Sequence changes in a minibinder directed at PqqD

An arginine in a loop of the target, with the binder's first helix resting against it, is the landmark of this site. The target is PqqD from Pseudonocardiaceae, the peptide chaperone of pyrroloquinoline quinone biosynthesis, and the binder is an 86-residue miniprotein. Every structure and every effect on binding described here is computed by a predictive model, and none is measured.

Target sequence: MSSDPGATRPAPPALPDTARPRLGPHLRLRFDRSRGKHVLLGPESVIVLNGTGADVVGLCDGSTTVAGIVDELRTRYQRPVDDEVRDFLARMAARRHVVVEPVTVEPVTVEEVR

Starting binder: GYLLIDVELDFKGVTYTIRMFVSEEEFNIILDFLMENADKFDGVTVTINKDGRAEEYLKKYKNGEPMDRPPDMSAEEFIEFVKSLN

Predicted structure:
Amino acid sequence: MSSDPGATRPAPPALPDTARPRLGPHLRLRFDRSRGKHVLLGPESVIVLNGTGADVVGLCDGSTTVAGIVDELRTRYQRPVDDEVRDFLARMAARRHVVVEPVTVEPVTVEEVR
Amino acid sequence: GYLLIDVELDFKGVTYTIRMFVSEEEFNIILDFLMENADKFDGVTVTINKDGRAEEYLKKYKNGEPMDRPPDMSAEEFIEFVKSLN
Repeated sequence: MSSDPGATRPAPPALPDTARPRLGPHLRLRFDRSRGKHVLLGPESVIVLNGTGADVVGLCDGSTTVAGIVDELRTRYQRPVDDEVRDFLARMAARRHVVVEPVTVEPVTVEEVR
Repeated sequence: GYLLIDVELDFKGVTYTIRMFVSEEEFNIILDFLMENADKFDGVTVTINKDGRAEEYLKKYKNGEPMDRPPDMSAEEFIEFVKSLN
């Protein structure tokens, strides 16, 4: 029996409000019917989501900003959720369960779009 | 068979990382327990260490060889630890 419960680490930095998080490309959101909970399944991992976490991940579509996610859930829950949502996103990003697209996008020539 | 897993628990601003060497049956018990208690935590991540590391780990454990990161606790101790968090 170990005398310590394991390793600990400090809280990660918050994502900018303008970031547009999306689910990491190797993760799948699934509903586990036998247990009644949402999980994220990766090749090496299972992320167990509480109710708020499931709702946040459902909004991580690469198009909704962090501020937008906070606003949506504040409206939905009718209570302040700012710190809860931002902290969750920060932890998910630090673990690469959620990713933020870089500002740079492969250039598309205007001539080809036409 | 056996699995070498790392469980990360986010609780009241602290992240605990707990390594366990568990049977497949114990893994399912832990996963059930974590899902049932998911609302207690701000985050729960279970990582399964693959690529033959569990087999090498088992050999070293049986032979009494030094290990870089030994398991922190048993599955039973883990459940008791989580229940003790307030």

That arginine, target R35, touches binder L31, D32 and M35. The binder's third strand lies alongside a target strand, with backbone hydrogen bonds joining binder V44, V46 and I48 to target V48, V46 and E44, respectively. Binder D10 faces R91 and R95 on a target helix. Each variant is compared with the parent sequence, meaning the best design up to that point.

(1) V46->F + D72->N is predicted to be neutral. In the third strand, binder F46 keeps its backbone pairing and adds side-chain contact with target V46 and V48, but binder V44 stops packing against target V48, which may cancel the gain. Binder loop position 72 only grazes the target's N-terminal tail, before and after. The parent sequence stays.

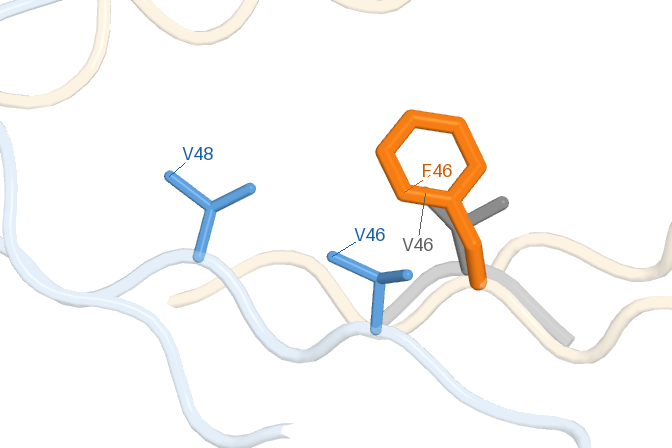
V46->F beside target V46 and V48, with the old side chain in gray, the new one in orange and target residues in blue. Each close-up shows one of several predicted models, with close polar atoms joined by dashes; the text goes by what most predictions agree on, which may be fewer bonds.

(2) T47->E leaves predicted affinity about the same and is not adopted. Either residue at this third-strand position makes only glancing contact with target E44 and S45, so the new carboxylate finds no charged partner.

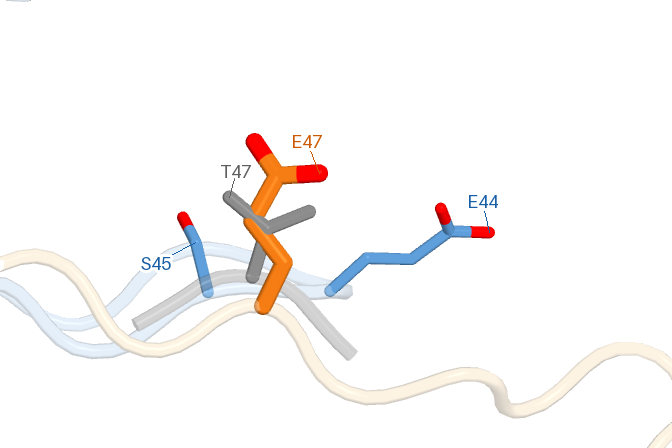
T47->E near target E44 and S45.

(3) With D10->S + D39->Y + F41->Y, predicted affinity decreases. First-strand position 10 loses its salt bridges to target R91 and R95, helix position 39 loses its bridge to target K37, and loop position 41 loses a backbone hydrogen bond to target N50. Removing acids from a basic surface is a plausible cause, though the changes cannot be separated.

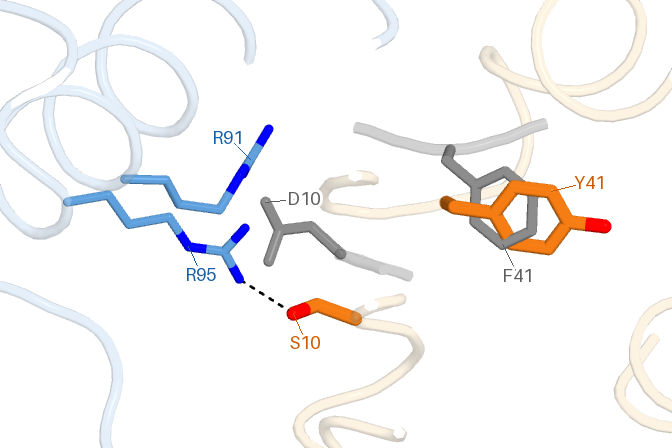
D10->S + F41->Y, shown with target R91 and R95.

(4) K50->L has no clear effect on predicted affinity. This third-strand residue trades a hydrogen bond to the backbone of target P43 for packing against target E44, apparently an even exchange. The starting binder remains the parent sequence.

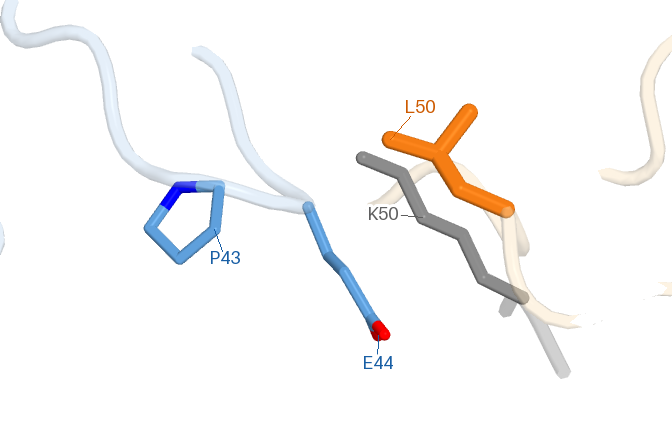
K50->L beside target P43 and E44.

(5) T15->H + N28->F + M35->W is far less likely to bind, by the model, which can no longer place the binder reliably. In the parent sequence, T15 and N28 are peripheral, whereas helix residue M35 lies against target R35 and V48. A rigid indole may not fit where flexible methionine does, but the other changes could contribute.

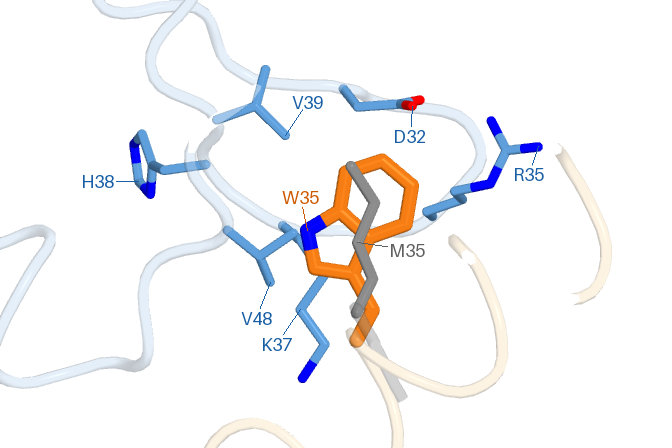
M35->W among target R35, K37, V39 and V48.

(6) For Y16->F + V44->G, predicted affinity is higher, and the variant becomes the parent sequence. Binder V44, in the loop before the third strand, pairs with and packs against target V48; G44 pairs with the backbone of target N50 instead. The strand register slides by two residues, so binder V46 now pairs with target V48 and binder I48 with target V46. Binder T45 moves from target I47 to F88, and binder D39 hydrogen-bonds to target N50. Position 16 hardly reaches the target, which makes glycine the likelier cause, although it is not tested alone.

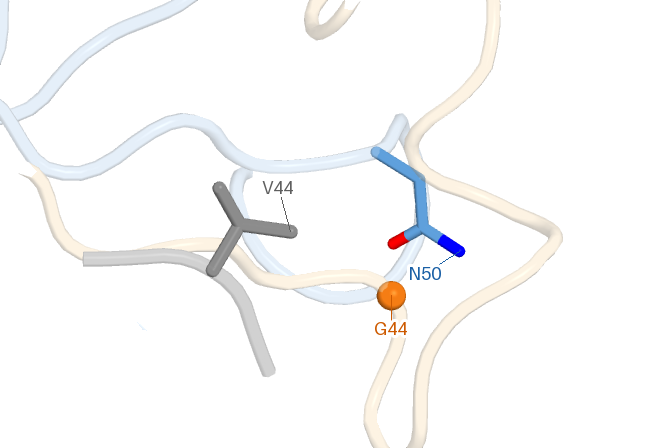
V44->G beside target N50, with the old binder superimposed on the new pose.

(7) T15->S + I48->D is predicted to be strongly deleterious. Binder position 48 gives up both pairing and packing with target V46 and slips back to target E44, while binder D39 and F41 return to their starting partners. Second-strand position 15 stays marginal. Aspartate suits neither a strand nor a valine neighbor well, which may undo the new register.

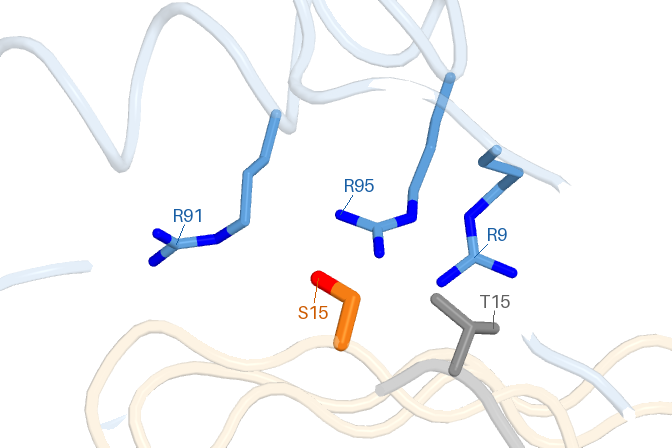
T15->S near target R9, R91 and R95.

(8) D42->F + I48->R lowers predicted affinity sharply. The binder shifts, and R48 pairs with target E44 in place of V46. Binder loop residue F42 meets target E84, and the second strand pairs with the target's tail, but the first helix loses contacts with target R35, K37 and N50. As in variant 7, a charge at position 48 accompanies loss of the register.

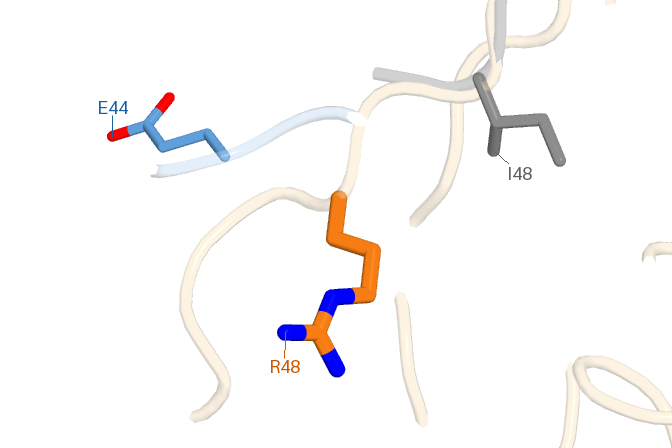
I48->R beside target E44, with the old binder superimposed on the new pose.

(9) With G44->R alone, predicted affinity is much lower. The arginine keeps the backbone bond to target N50, packs against target N50, E84 and F88, and forms a salt bridge with E84. These contacts do not explain the result. The binder loop may need a backbone conformation that glycine adopts more easily.

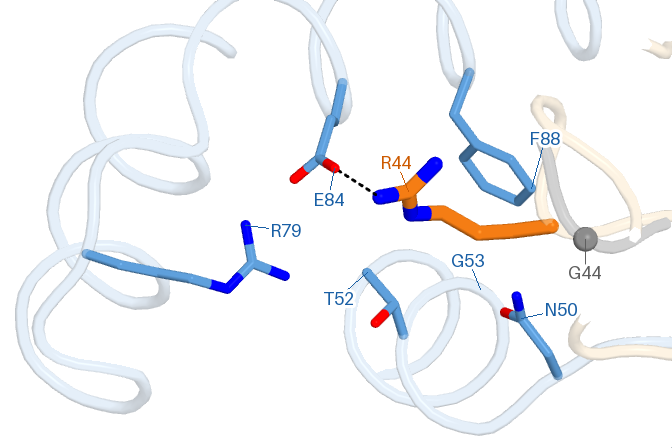
G44->R among target N50, E84 and F88.

(10) L31->Q + M35->I is less likely to bind, by the model. On the first helix, Q31 loses leucine's packing against target R35, while I35 holds target R35, K37 and V48 but no longer reaches V39. Both changes seem to thin the nonpolar cover over this patch, and either could be responsible.

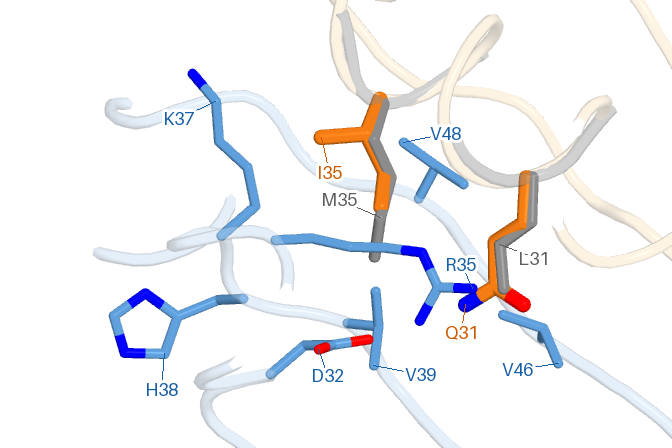
L31->Q + M35->I facing target R35, K37, V39 and V48.

(11) D10->E increases predicted affinity and is carried forward. In the shifted pose, binder D10 forms a salt bridge only with target R95, whereas E10 reaches R91 as well. The extra methylene probably brings the same charge within range of both arginines, outweighing a lost contact between binder M35 and target V39.

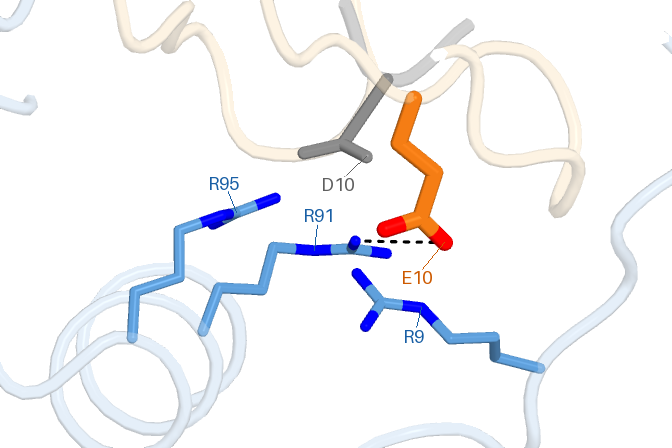
D10->E with target R9, R91 and R95.

(12) T45->I + T47->E + M67->F is predicted to be beneficial and gives the new parent sequence. Binder I45 exchanges threonine's hydrogen bond to the backbone of target V48 for packing against target F88, R91 and M92. Binder E47, replacing a loosely engaged threonine, lies on target I47, forms a salt bridge with R95 and hydrogen-bonds to H97. Loop position 67 has no lasting target contact. T47->E is neutral in variant 2, so the new register may be what supplies its partners, but its share of the gain is unknown.

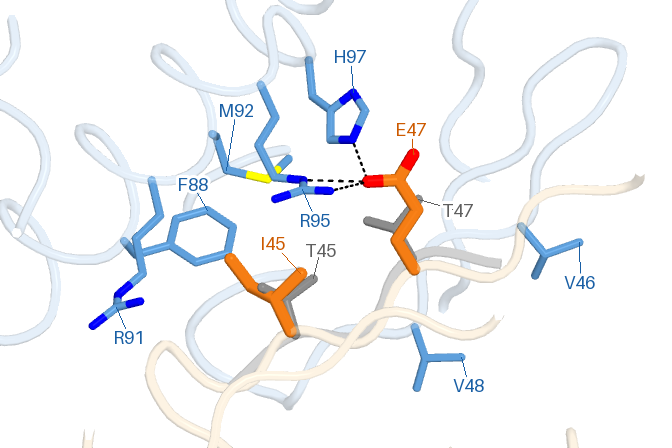
T45->I + T47->E against target F88, R91, M92, R95 and H97.

(13) With E8->K + G44->P, predicted affinity decreases steeply. First-strand residue 8, previously at the fringe of target R95, now brings a positive charge close to target R9 and R95. Binder P44 touches target F88 and R91 but loses the backbone bond to N50, perhaps because proline is rigid and lacks an amide hydrogen. Either change could account for the decline.

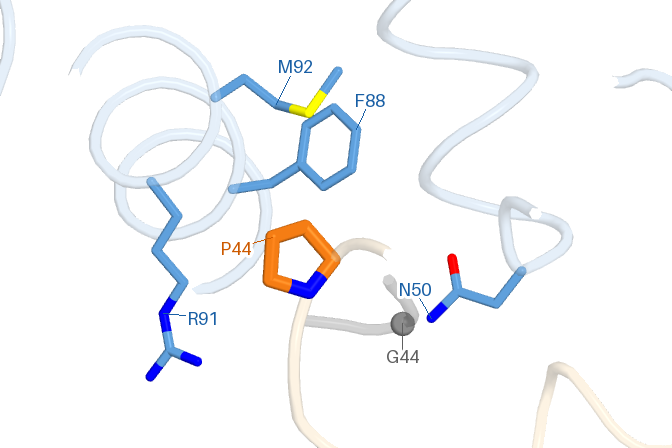
G44->P near target N50, F88, R91 and M92.

(14) L31->Q + E36->Y + N49->L is predicted to be deleterious. Binder Y36 gains packing against target K37 and a hydrogen bond to the backbone of target R35, and position 49 remains peripheral. Binder Q31 again fails to pack against target R35. Its recurrence from variant 10 suggests, without proving, that the leucine matters.

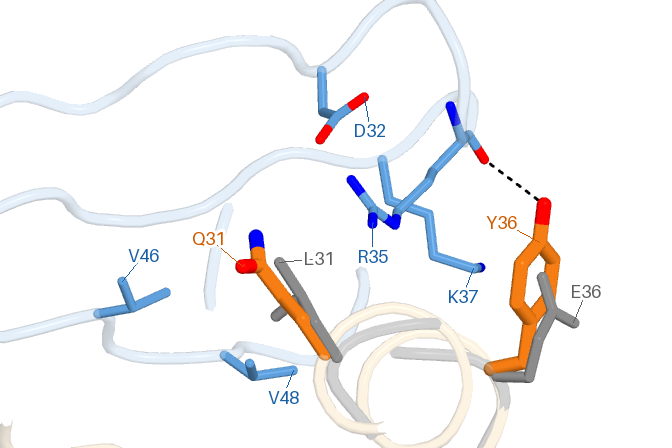
L31->Q + E36->Y with target R35, K37 and V46.

(15) F16->K leaves predicted affinity essentially unchanged and is not retained. Binder F16 has no persistent target contact, and K16 only brushes target D4. Binder I48 loses its packing against target V46 at no evident cost, so that contact alone is unlikely to explain variants 7 and 8.

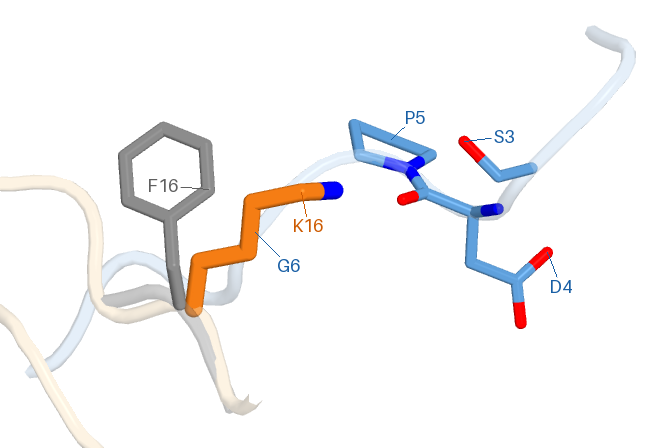
F16->K near target S3, D4, P5 and G6.

(16) For M35->S + I48->R + N49->D, predicted affinity is far lower, and the model finds no dependable placement. The variant removes binder M35 from target R35, K37 and V48, and puts a charge where binder I48 meets target V46. Both are plausible causes, while binder N49 has little contact to lose.

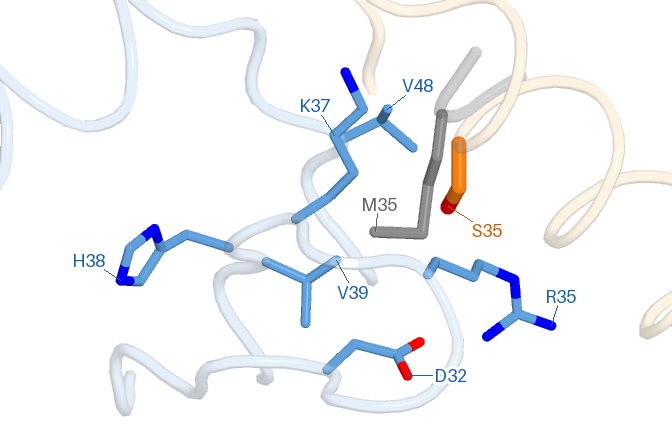
M35->S among target R35, K37, V39 and V48.

The best design is variant 12, which carries D10->E + Y16->F + V44->G + T45->I + T47->E + M67->F. Its predicted affinity is far higher than that of the starting binder, and its interface is modelled with confidence.

Final binder: GYLLIDVELEFKGVTFTIRMFVSEEEFNIILDFLMENADKFDGGIVEINKDGRAEEYLKKYKNGEPFDRPPDMSAEEFIEFVKSLN

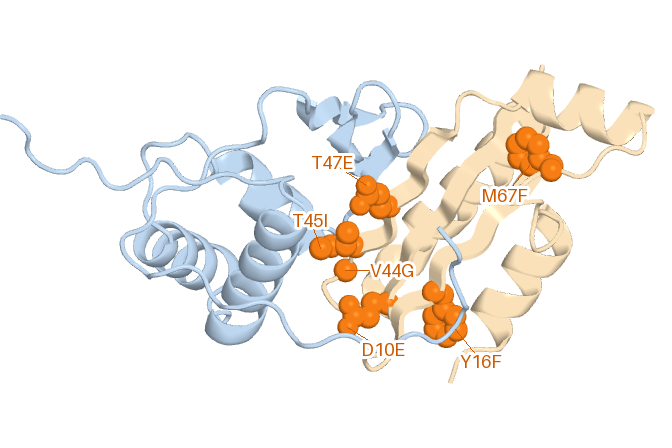
The final complex, with the target in pale blue, the binder in pale orange and side chains that differ from the start as orange spheres.

The predictions favor a binder that extends the target's sheet, pairing binder positions 44, 46, 48 and 50 with target N50, V48, V46 and E44. They favor glycine at 44, a nonpolar side chain at 45 against target F88 and M92, and isoleucine at 48. Glutamates at binder 10 and 47 complement target R91 and R95, respectively, in the final model. On the binder helix, L31 and M35 provide nonpolar cover for the patch around target R35, with D32 matching its charge and D39 bonding to target N50.

The clearest change to avoid is arginine in place of binder G44. Variants with combined changes also argue against proline at 44, a charge at 48, glutamine at 31, replacement of M35, lysine at 8 and loss of the acids at 10 and 39.